The binder, a nanobody, covers a patch of loop, helix and strand on an Mth938-like domain-containing protein from an unclassified Kangiella, where aromatic and aliphatic side chains lie among charged ones. All structures and binding outcomes here are computational estimates, and none has been measured.

Target sequence: MNSYDNSKIIINGVSYSEPIAINGEKIITNSAIPAIKDMSIKDLKSLGFSDYEVVLLGTGNTLEFPDWELVEEAQCLGTPLEIMNTGAACRTFAILAGEGRKVLAILQP

Starting nanobody, numbered sequentially along the chain: QVQLQESGGGLVQAGGSLRLSCAASGRISRNLIMAWFRQTPGKEREFVAAIYMRAGTTLYADSVKGRLTISRGNAKNTVSLQMNVLKPDDTAVYYCAALEYKGGTLIKYWGQGTQVTVSS

Folding the sequences together gives this model.
């Protein structure tokens, strides 16, 4: 069960206080994920974002606005970002993954 | 400086609909983000919805997703907020905002606000 509480991301009972990425199978831990203000298209590509049907970007406790270049570049590559706070991203991920959709969630604590 | 003018607020019964509009003028960059926030007395302003004006990408607060829709208007640098199935909890002053990145910093410009009142 995935949840978000007090700036911690909880995946199957394990607490994370650092950014993580998840898909329907596993936690993707082999890439450093920068803060929203520092994120670039290279970071998304390193996570294989274009291989997914839906990419969720959870921006932490409150909504943050990624730079317009990141949003535009992701759209131009055919995989627009779904941007929301991390709590909303966790809930959305659970629904989409439960439906069998190929979803990537990039989550800020 | 960016100037914002909201319109479309008013009184509506629960379950009803309203459409808010906002026009941005002044010195506007092509990377403009336009947004709606709302505020009830005694509380901080709450994000409602935003749209990246060039890309068309939209963002919504979880509490309004599926009921409220932000879209670009017909006139340049205009957005609207279509508000459906309104609830008394949606009662607030709705503020239009323009957000721009300057030197890596997000700068926010605010309209004067428009009152939306949803009666039960």
């Amino acid at each position: 069960m995935n949840s978000y509480d007090n700036s911690k991301i909880i995946i199957n009972g394990v607490s994370y206080s650092e950014p993580i990425a998840i898909n329907g199978e596993k936690i993707i831990t082999n890439s450093a994920i920068p803060a929203i203000k520092d994120m670039s298209i290279k970071d998304l590509k390193s996570l294989g974002f274009s291989d997914y049907e839906v990419v969720l970007l959870g921006t932490g406790n409150t909504l943050e606005f990624p730079d317009w270049e990141l949003v535009e570049e992701a759209q131009c590559l055919g995989t627009p970002l779904e941007i929301m706070n991390t709590g909303a991203a966790c809930r959305t991920f659970a629904i989409l993954a439960g439906e069998g959709r190929k979803v990537l969630a990039i989550l800020q604590p | 400086q960016v100037q914002l003018q909201e319109s479309g607020g008013g009184l509506v019964q629960a379950g009803g609909s309203l459409r808010l509009s906002c026009a941005a003028s002044g010195r506007i960059s092509r990377n403009l983000i336009m947004a709606w926030f709302r505020q009830t007395p005694g509380k901080e302003r709450e994000f409602v919805a935003a749209i990246y004006m060039r890309a068309g990408t939209t963002l919504y607060a979880d509490s309004v997703k599926g009921r409220l829709t932000i879209s670009r208007g017909n006139a340049k640098n205009t957005v609207s907020l279509q508000m459906n199935v309104l609830k008394p909890d949606d009662t607030a002053v709705y503020y239009c905002a323009a957000l721009e990145y300057k030197g890596g910093t997000l700068i926010k410009y605010w309209g004067q606000g428009t009152q939306v009142t949803v009666s039960s």

At the start, binder residues Phe47, Ala50, Leu59, Leu99 and Leu106 gather around the target's Phe65, while the CDR2 loop reaches the target helix bearing Trp68, Val71, Glu72 and Gln75. Each trial is compared with its parent, the best design so far.

Trial 1. What happens with Ala55 to Pro in CDR2, plus Tyr101 to Trp and Lys102 to Glu in CDR3?

Result: The modelled interface deteriorates, and the parent stays. Tyr101 lay against target Pro66 and Asp67 and hydrogen-bonded to the Phe65 backbone, whereas Trp only grazes this loop, perhaps because it is too bulky. Pro55 keeps the backbone hydrogen bond to target Gln75, and binder position 102 has no lasting contact either way.

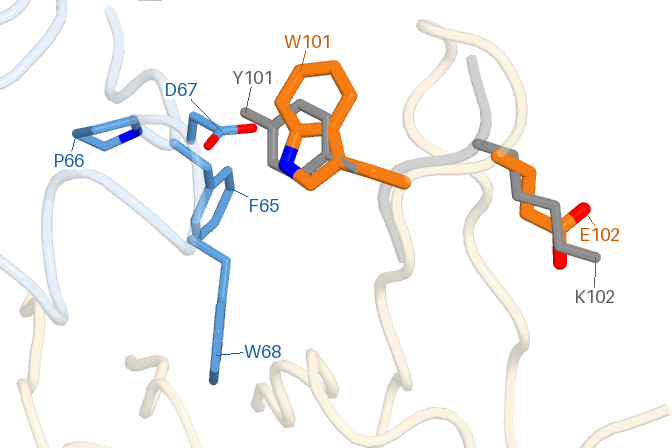
Tyr101 to Trp and Lys102 to Glu, with old side chains gray, new ones orange, and target Phe65, Pro66, Asp67 and Trp68 blue. Dashes in these pictures mark polar contacts in a single prediction; only those that persist from model to model count as bonds in the text.

Trial 2. What about Asn31 to Gly in CDR1, with Tyr101 to Phe and Leu106 to Ile in CDR3?

Result: The modelled interface improves, and this becomes the parent. Phe101 gives up the hydrogen bond but rests against target Phe65, Pro66 and Asp67, suggesting that the ring matters more than the hydroxyl. Gly31 largely releases target Trp68, which binder Arg30 now meets, and Ile106 stays on target Phe65. No single substitution can be credited.

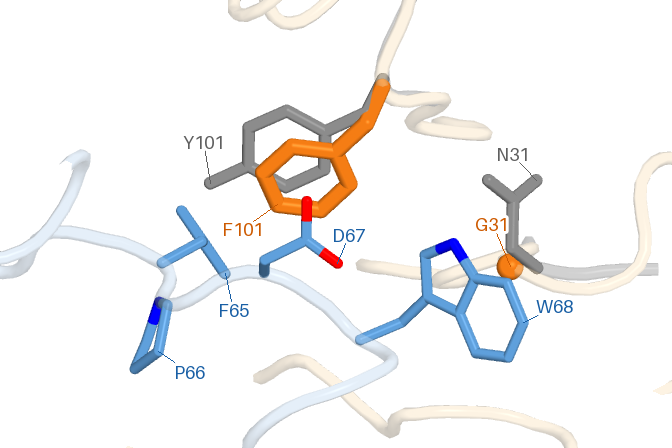
Tyr101 to Phe and Asn31 to Gly, beside target Phe65 through Trp68.

Trial 3. How does Ala55 to Ser fare alongside Thr105 to Asn in CDR3?

Result: The pair greatly underperforms in silico and is dropped. In the parent, Ala55 bonds through its backbone to target Gln75, and Thr105 has no stable contact. The variant cannot be placed reliably, and the old contacts do not explain why.

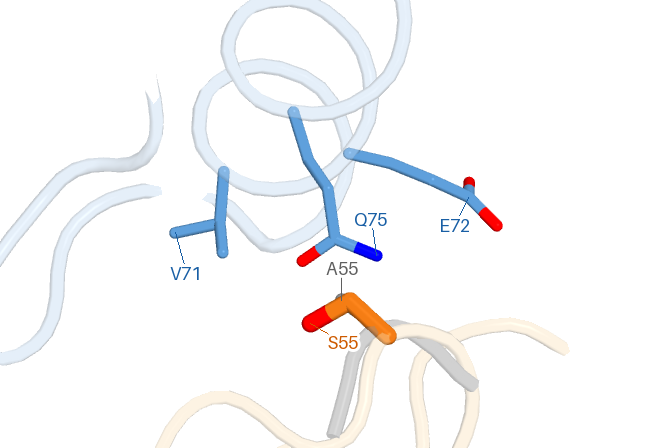
Ala55 to Ser, overlaid on the parent's pose near target Val71, Glu72 and Gln75.

Trial 4. What follows from Ala55 to Lys with Leu99 to Val in CDR3?

Result: These substitutions are predicted to be highly damaging, so the parent stands. No dependable binding arrangement emerges. Lysine may crowd the target helix near Gln75, or the shorter valine may fall short of target Phe65, which Leu99 touches.

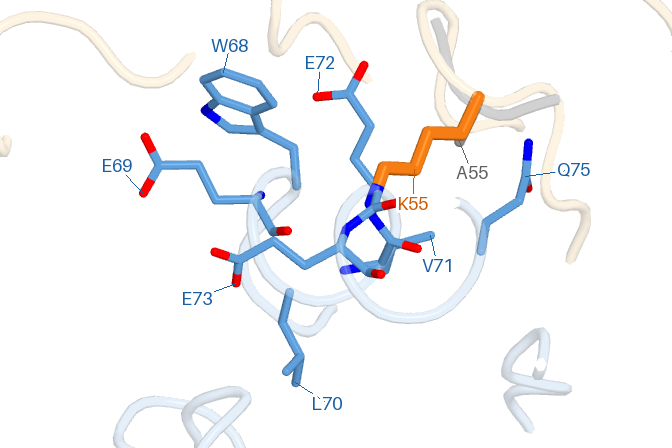
Ala55 to Lys on the parent's pose, with target Trp68, Val71, Glu72 and Gln75.

Trial 5. What if CDR2 takes Tyr52 to Leu and Arg54 to Ala?

Result: The modelled interaction gets much weaker, and neither is kept. Tyr52 hydrogen-bonds to the target's Pro66 backbone and contacts its Trp68, Val71 and Ile83, while Arg54 forms a salt bridge with target Glu72. The new side chains can make neither polar link, which may be why the binder's position becomes uncertain.

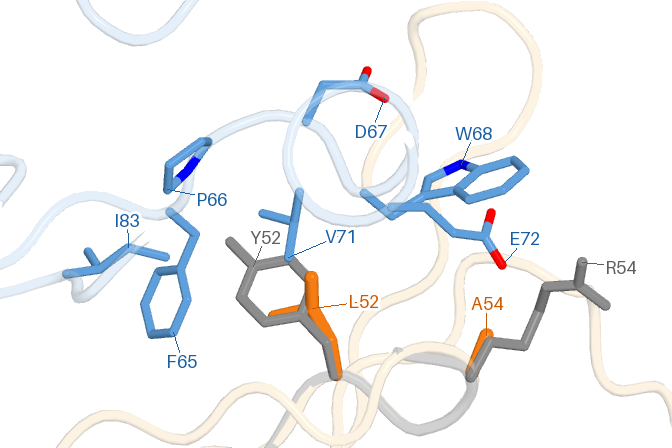
Tyr52 to Leu and Arg54 to Ala on the parent's pose, near target Pro66, Trp68, Val71, Glu72 and Ile83.

Trial 6. How do Ala55 to Ser, Leu59 to Pro and Lys102 to Arg do together?

Result: The modelled interface deteriorates sharply, leaving the parent in place. Leu59, in CDR2, sits against target Phe65 and Ile83, Ala55 bonds to target Gln75, and Lys102 has no regular partner. Without a trustworthy model of the new complex, the cause remains open.

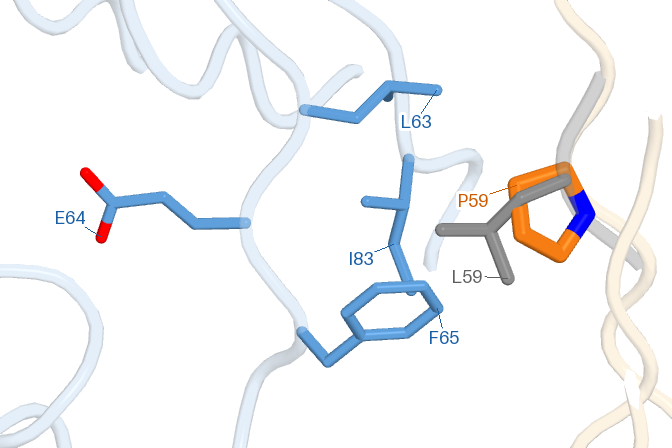
Leu59 to Pro, superimposed on the parent's pose by target Leu63, Phe65 and Ile83.

Trial 7. What comes of Ile33 to Val in CDR1 with Ala55 to Ser?

Result: This pair is predicted to be advantageous and is carried forward. Val33 loses isoleucine's contact with target Phe65, while Ser55 preserves the backbone bond to target Gln75. Binder Arg54 and Leu59 gain target Trp68 and Leu63 respectively, and Tyr52 leaves target Ile83. Ser55 also appeared in two poor variants, so its companions seem to matter.

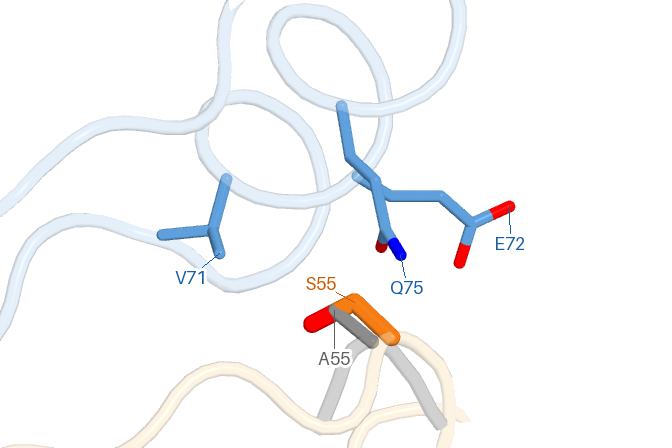
Ala55 to Ser, next to target Val71, Glu72 and Gln75.

Trial 8. What is the effect of Arg54 to Tyr and Leu99 to Ile?

Result: They are expected to reduce affinity greatly and are discarded. The prediction settles on no convincing complex. Tyrosine cannot replace arginine's salt bridge to target Glu72, and isoleucine, branched nearer the backbone, may fit target Phe65 less well than leucine.

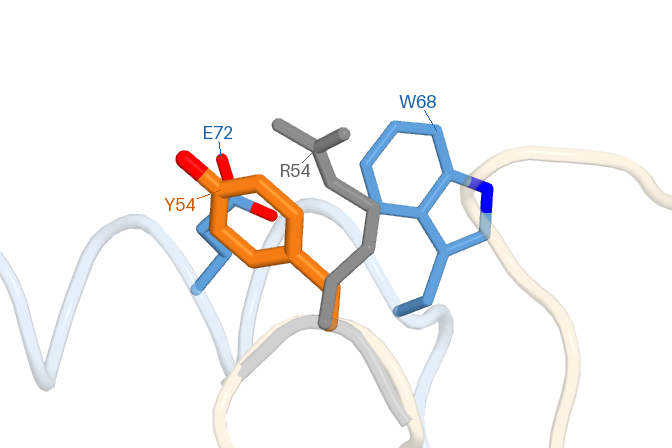
Arg54 to Tyr on the parent's pose, with target Trp68 and Glu72.

Trial 9. And Ser55 to Leu with Phe101 to Gln?

Result: The variant underperforms its parent by a wide margin in silico and is set aside. Phe101 covered the target from Phe65 to Trp68, a stretch that the flexible, polar glutamine only brushes. Leu55 touches target Val71 and Glu72 but lacks the bond to Gln75. Either loss could contribute.

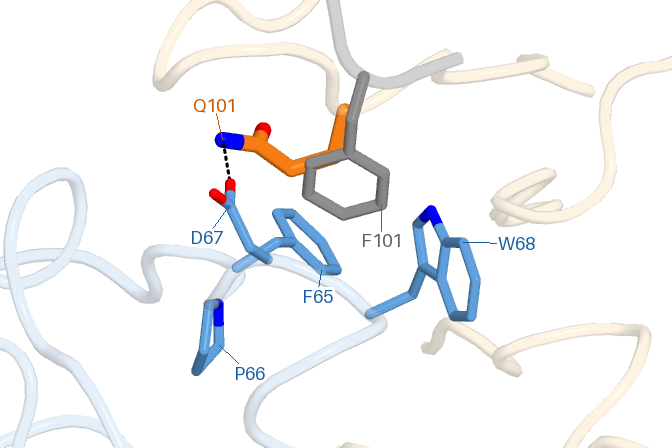
Phe101 to Gln, facing target Phe65 through Trp68.

Trial 10. What do Ala50 to Arg in CDR2 and Gly104 to Thr in CDR3 bring?

Result: The modelled interaction becomes far weaker, so the parent remains. Ala50 lies against target Phe65, where a long, charged side chain probably lacks room. Gly104 only skims target Lys37, though threonine could restrict the binder's loop. With the variant's placement unresolved, both ideas are tentative.

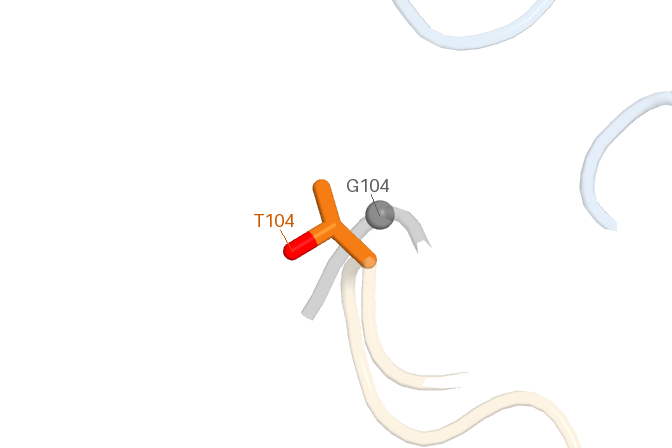
Gly104 to Thr on the parent's pose, with no target residue near enough to draw.

Trial 11. How does the design respond to Gly31 to Ala and Phe101 to Leu?

Result: A large drop in affinity is expected, and both are left behind. No reliable pose is found. Leucine may be unable to cover target Phe65 through Trp68 as a flat ring does, although adding a methyl to Gly31, which hardly reaches target Trp68, could also matter.

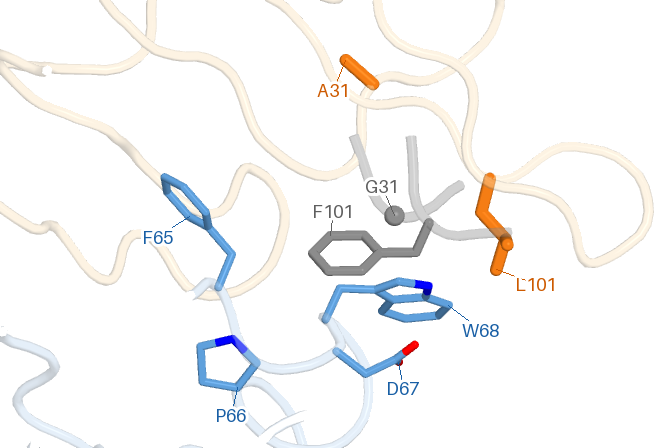
Phe101 to Leu and Gly31 to Ala, overlaid on the parent's pose by target Phe65 through Trp68.

Trial 12. What about Leu59 to Pro with Glu100 to Gln in CDR3?

Result: The variant outperforms the parent in silico and replaces it. Pro59 keeps target Leu63 and Ile83 but, like binder Ile106, leaves target Phe65, while Tyr52 gains target Phe65 and Ile83. The compact proline may permit this repacking. Binder position 100 has no persistent contact before or after, though removing its negative charge might suit a patch with acidic residues.

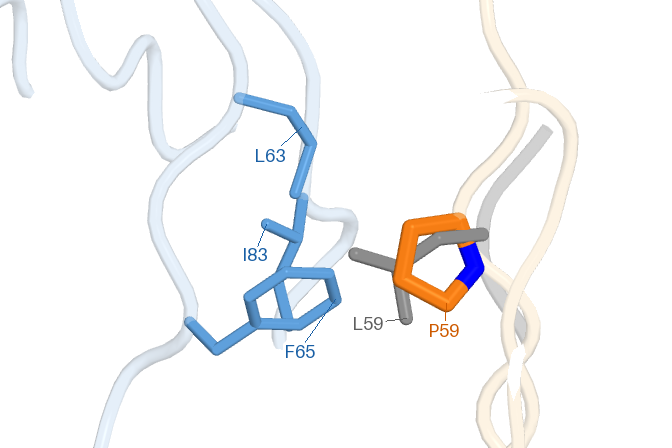
Leu59 to Pro, among target Leu63, Phe65 and Ile83.

Trial 13. What if CDR3 carries Leu99 to Met and Phe101 to Lys?

Result: The combination is predicted to be very damaging and is not adopted. Met99 still touches target Phe65. Lys101 trades the ring's broad packing for a salt bridge with target Asp67, and binder Arg30 loses target Trp68. The new charge pair apparently cannot compensate.

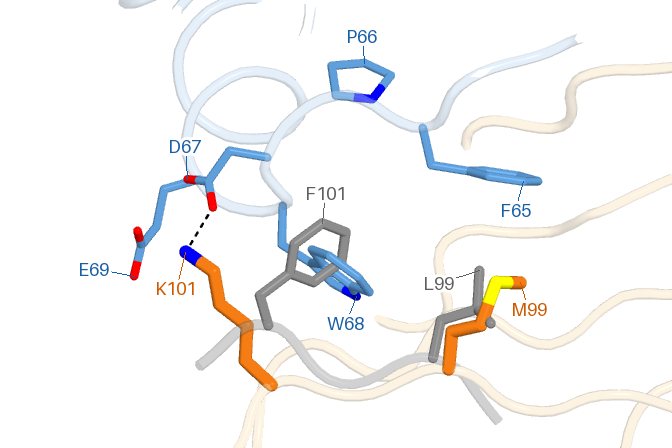
Phe101 to Lys and Leu99 to Met, with target Phe65 through Glu69.

Trial 14. Where do Ser55 to Thr and Phe101 to Leu lead?

Result: The modelled interface deteriorates markedly, and the parent is retained. Thr55 holds the bond to target Gln75 and adds packing along that helix, but Leu101 reaches only target Phe65. The binder shifts, with its Ala50 leaving that ring and its Pro59 meeting it. Reduced coverage by position 101 is a plausible cause.

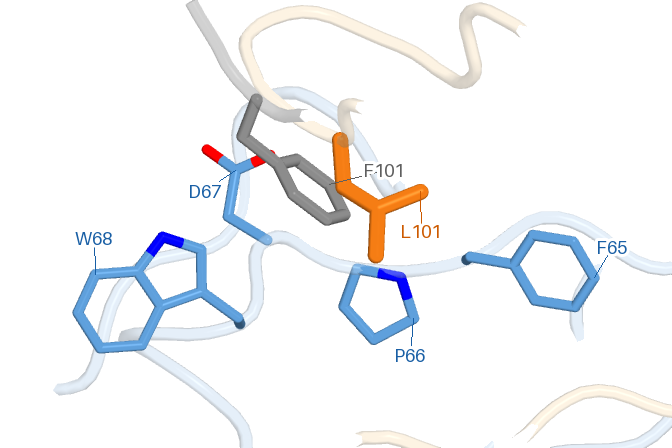
Phe101 to Leu, alongside target Phe65 through Trp68.

Trial 15. What happens with Gly31 to Leu and Ser55 to Leu?

Result: The modelled interaction is much weaker, and the parent is unchanged. The binder docks differently, with Leu55 on target Glu82 in place of the bond to Gln75, and Leu31 losing glycine's faint touch on target Trp68. The original arrangement may not accommodate the added bulk.

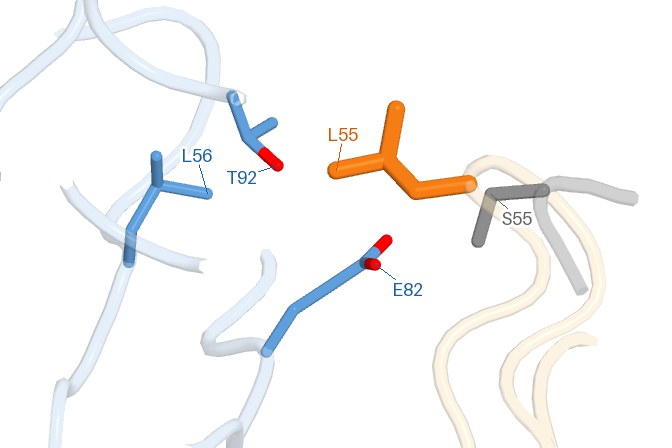
Ser55 to Leu, with the parent laid onto the new pose near target Leu56, Glu82 and Thr92.

Trial 16. How do Gly31 to Ala and Phe101 to Asp fare?

Result: They underperform heavily in silico and are rejected. Aspartate removes the ring and would put a negative charge near target Asp67. Repulsion is conceivable, but the pose is too uncertain to tell, and binder Ala31 may share responsibility.

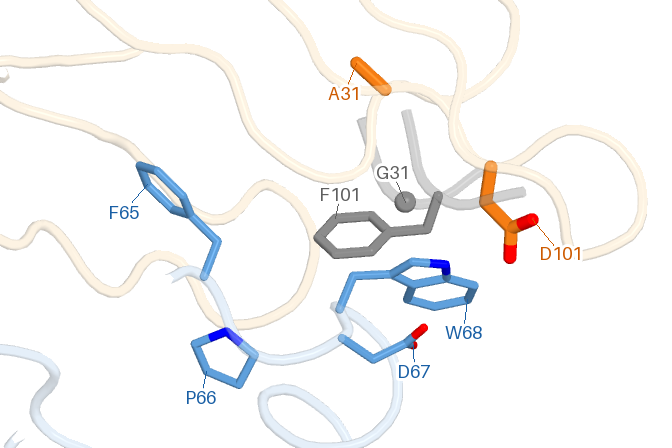
Phe101 to Asp and Gly31 to Ala on the parent's pose, near target Phe65 through Trp68.

The best design overall comes from trial 12. It has a confidently predicted interface and far outperforms the start in silico, carrying Asn31 to Gly, Ile33 to Val, Ala55 to Ser, Leu59 to Pro, Glu100 to Gln, Tyr101 to Phe and Leu106 to Ile.

Final sequence: QVQLQESGGGLVQAGGSLRLSCAASGRISRGLVMAWFRQTPGKEREFVAAIYMRSGTTPYADSVKGRLTISRGNAKNTVSLQMNVLKPDDTAVYYCAALQFKGGTIIKYWGQGTQVTVSS

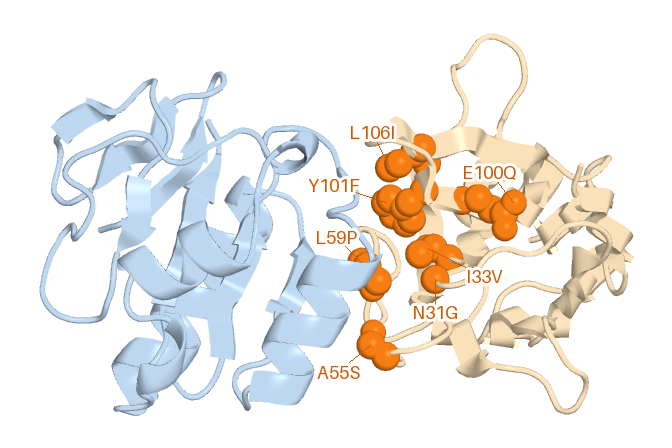
The final complex, with the target pale blue, the binder pale orange, and side chains that differ from the start as orange spheres.

For this target, the predictions favor a hydrophobic cradle around its Phe65, built from binder Phe47, a small Ala50, Tyr52, Leu99 and Phe101. Position 101 appears best served by a phenyl ring spanning target Phe65 to Trp68, and position 59 by a nonpolar residue, proline in the best design, against target Leu63 and Ile83. Polar links surround this core: binder Tyr52 to the target's Pro66 backbone, the backbone of a small residue at 55 to target Gln75, and salt bridges from binder Arg54 and Asp62 to target Glu72 and Arg91.

The predictions disfavor variants with aliphatic, charged, amide or oversized side chains at binder position 101, added bulk at 31, 50 or 55, or replacements for Tyr52, Arg54 or Leu99. Because every trial combines substitutions, these preferences are inferences, and the mixed outcomes of Ser55 and Pro59 suggest retrying a substitution in different company before abandoning it.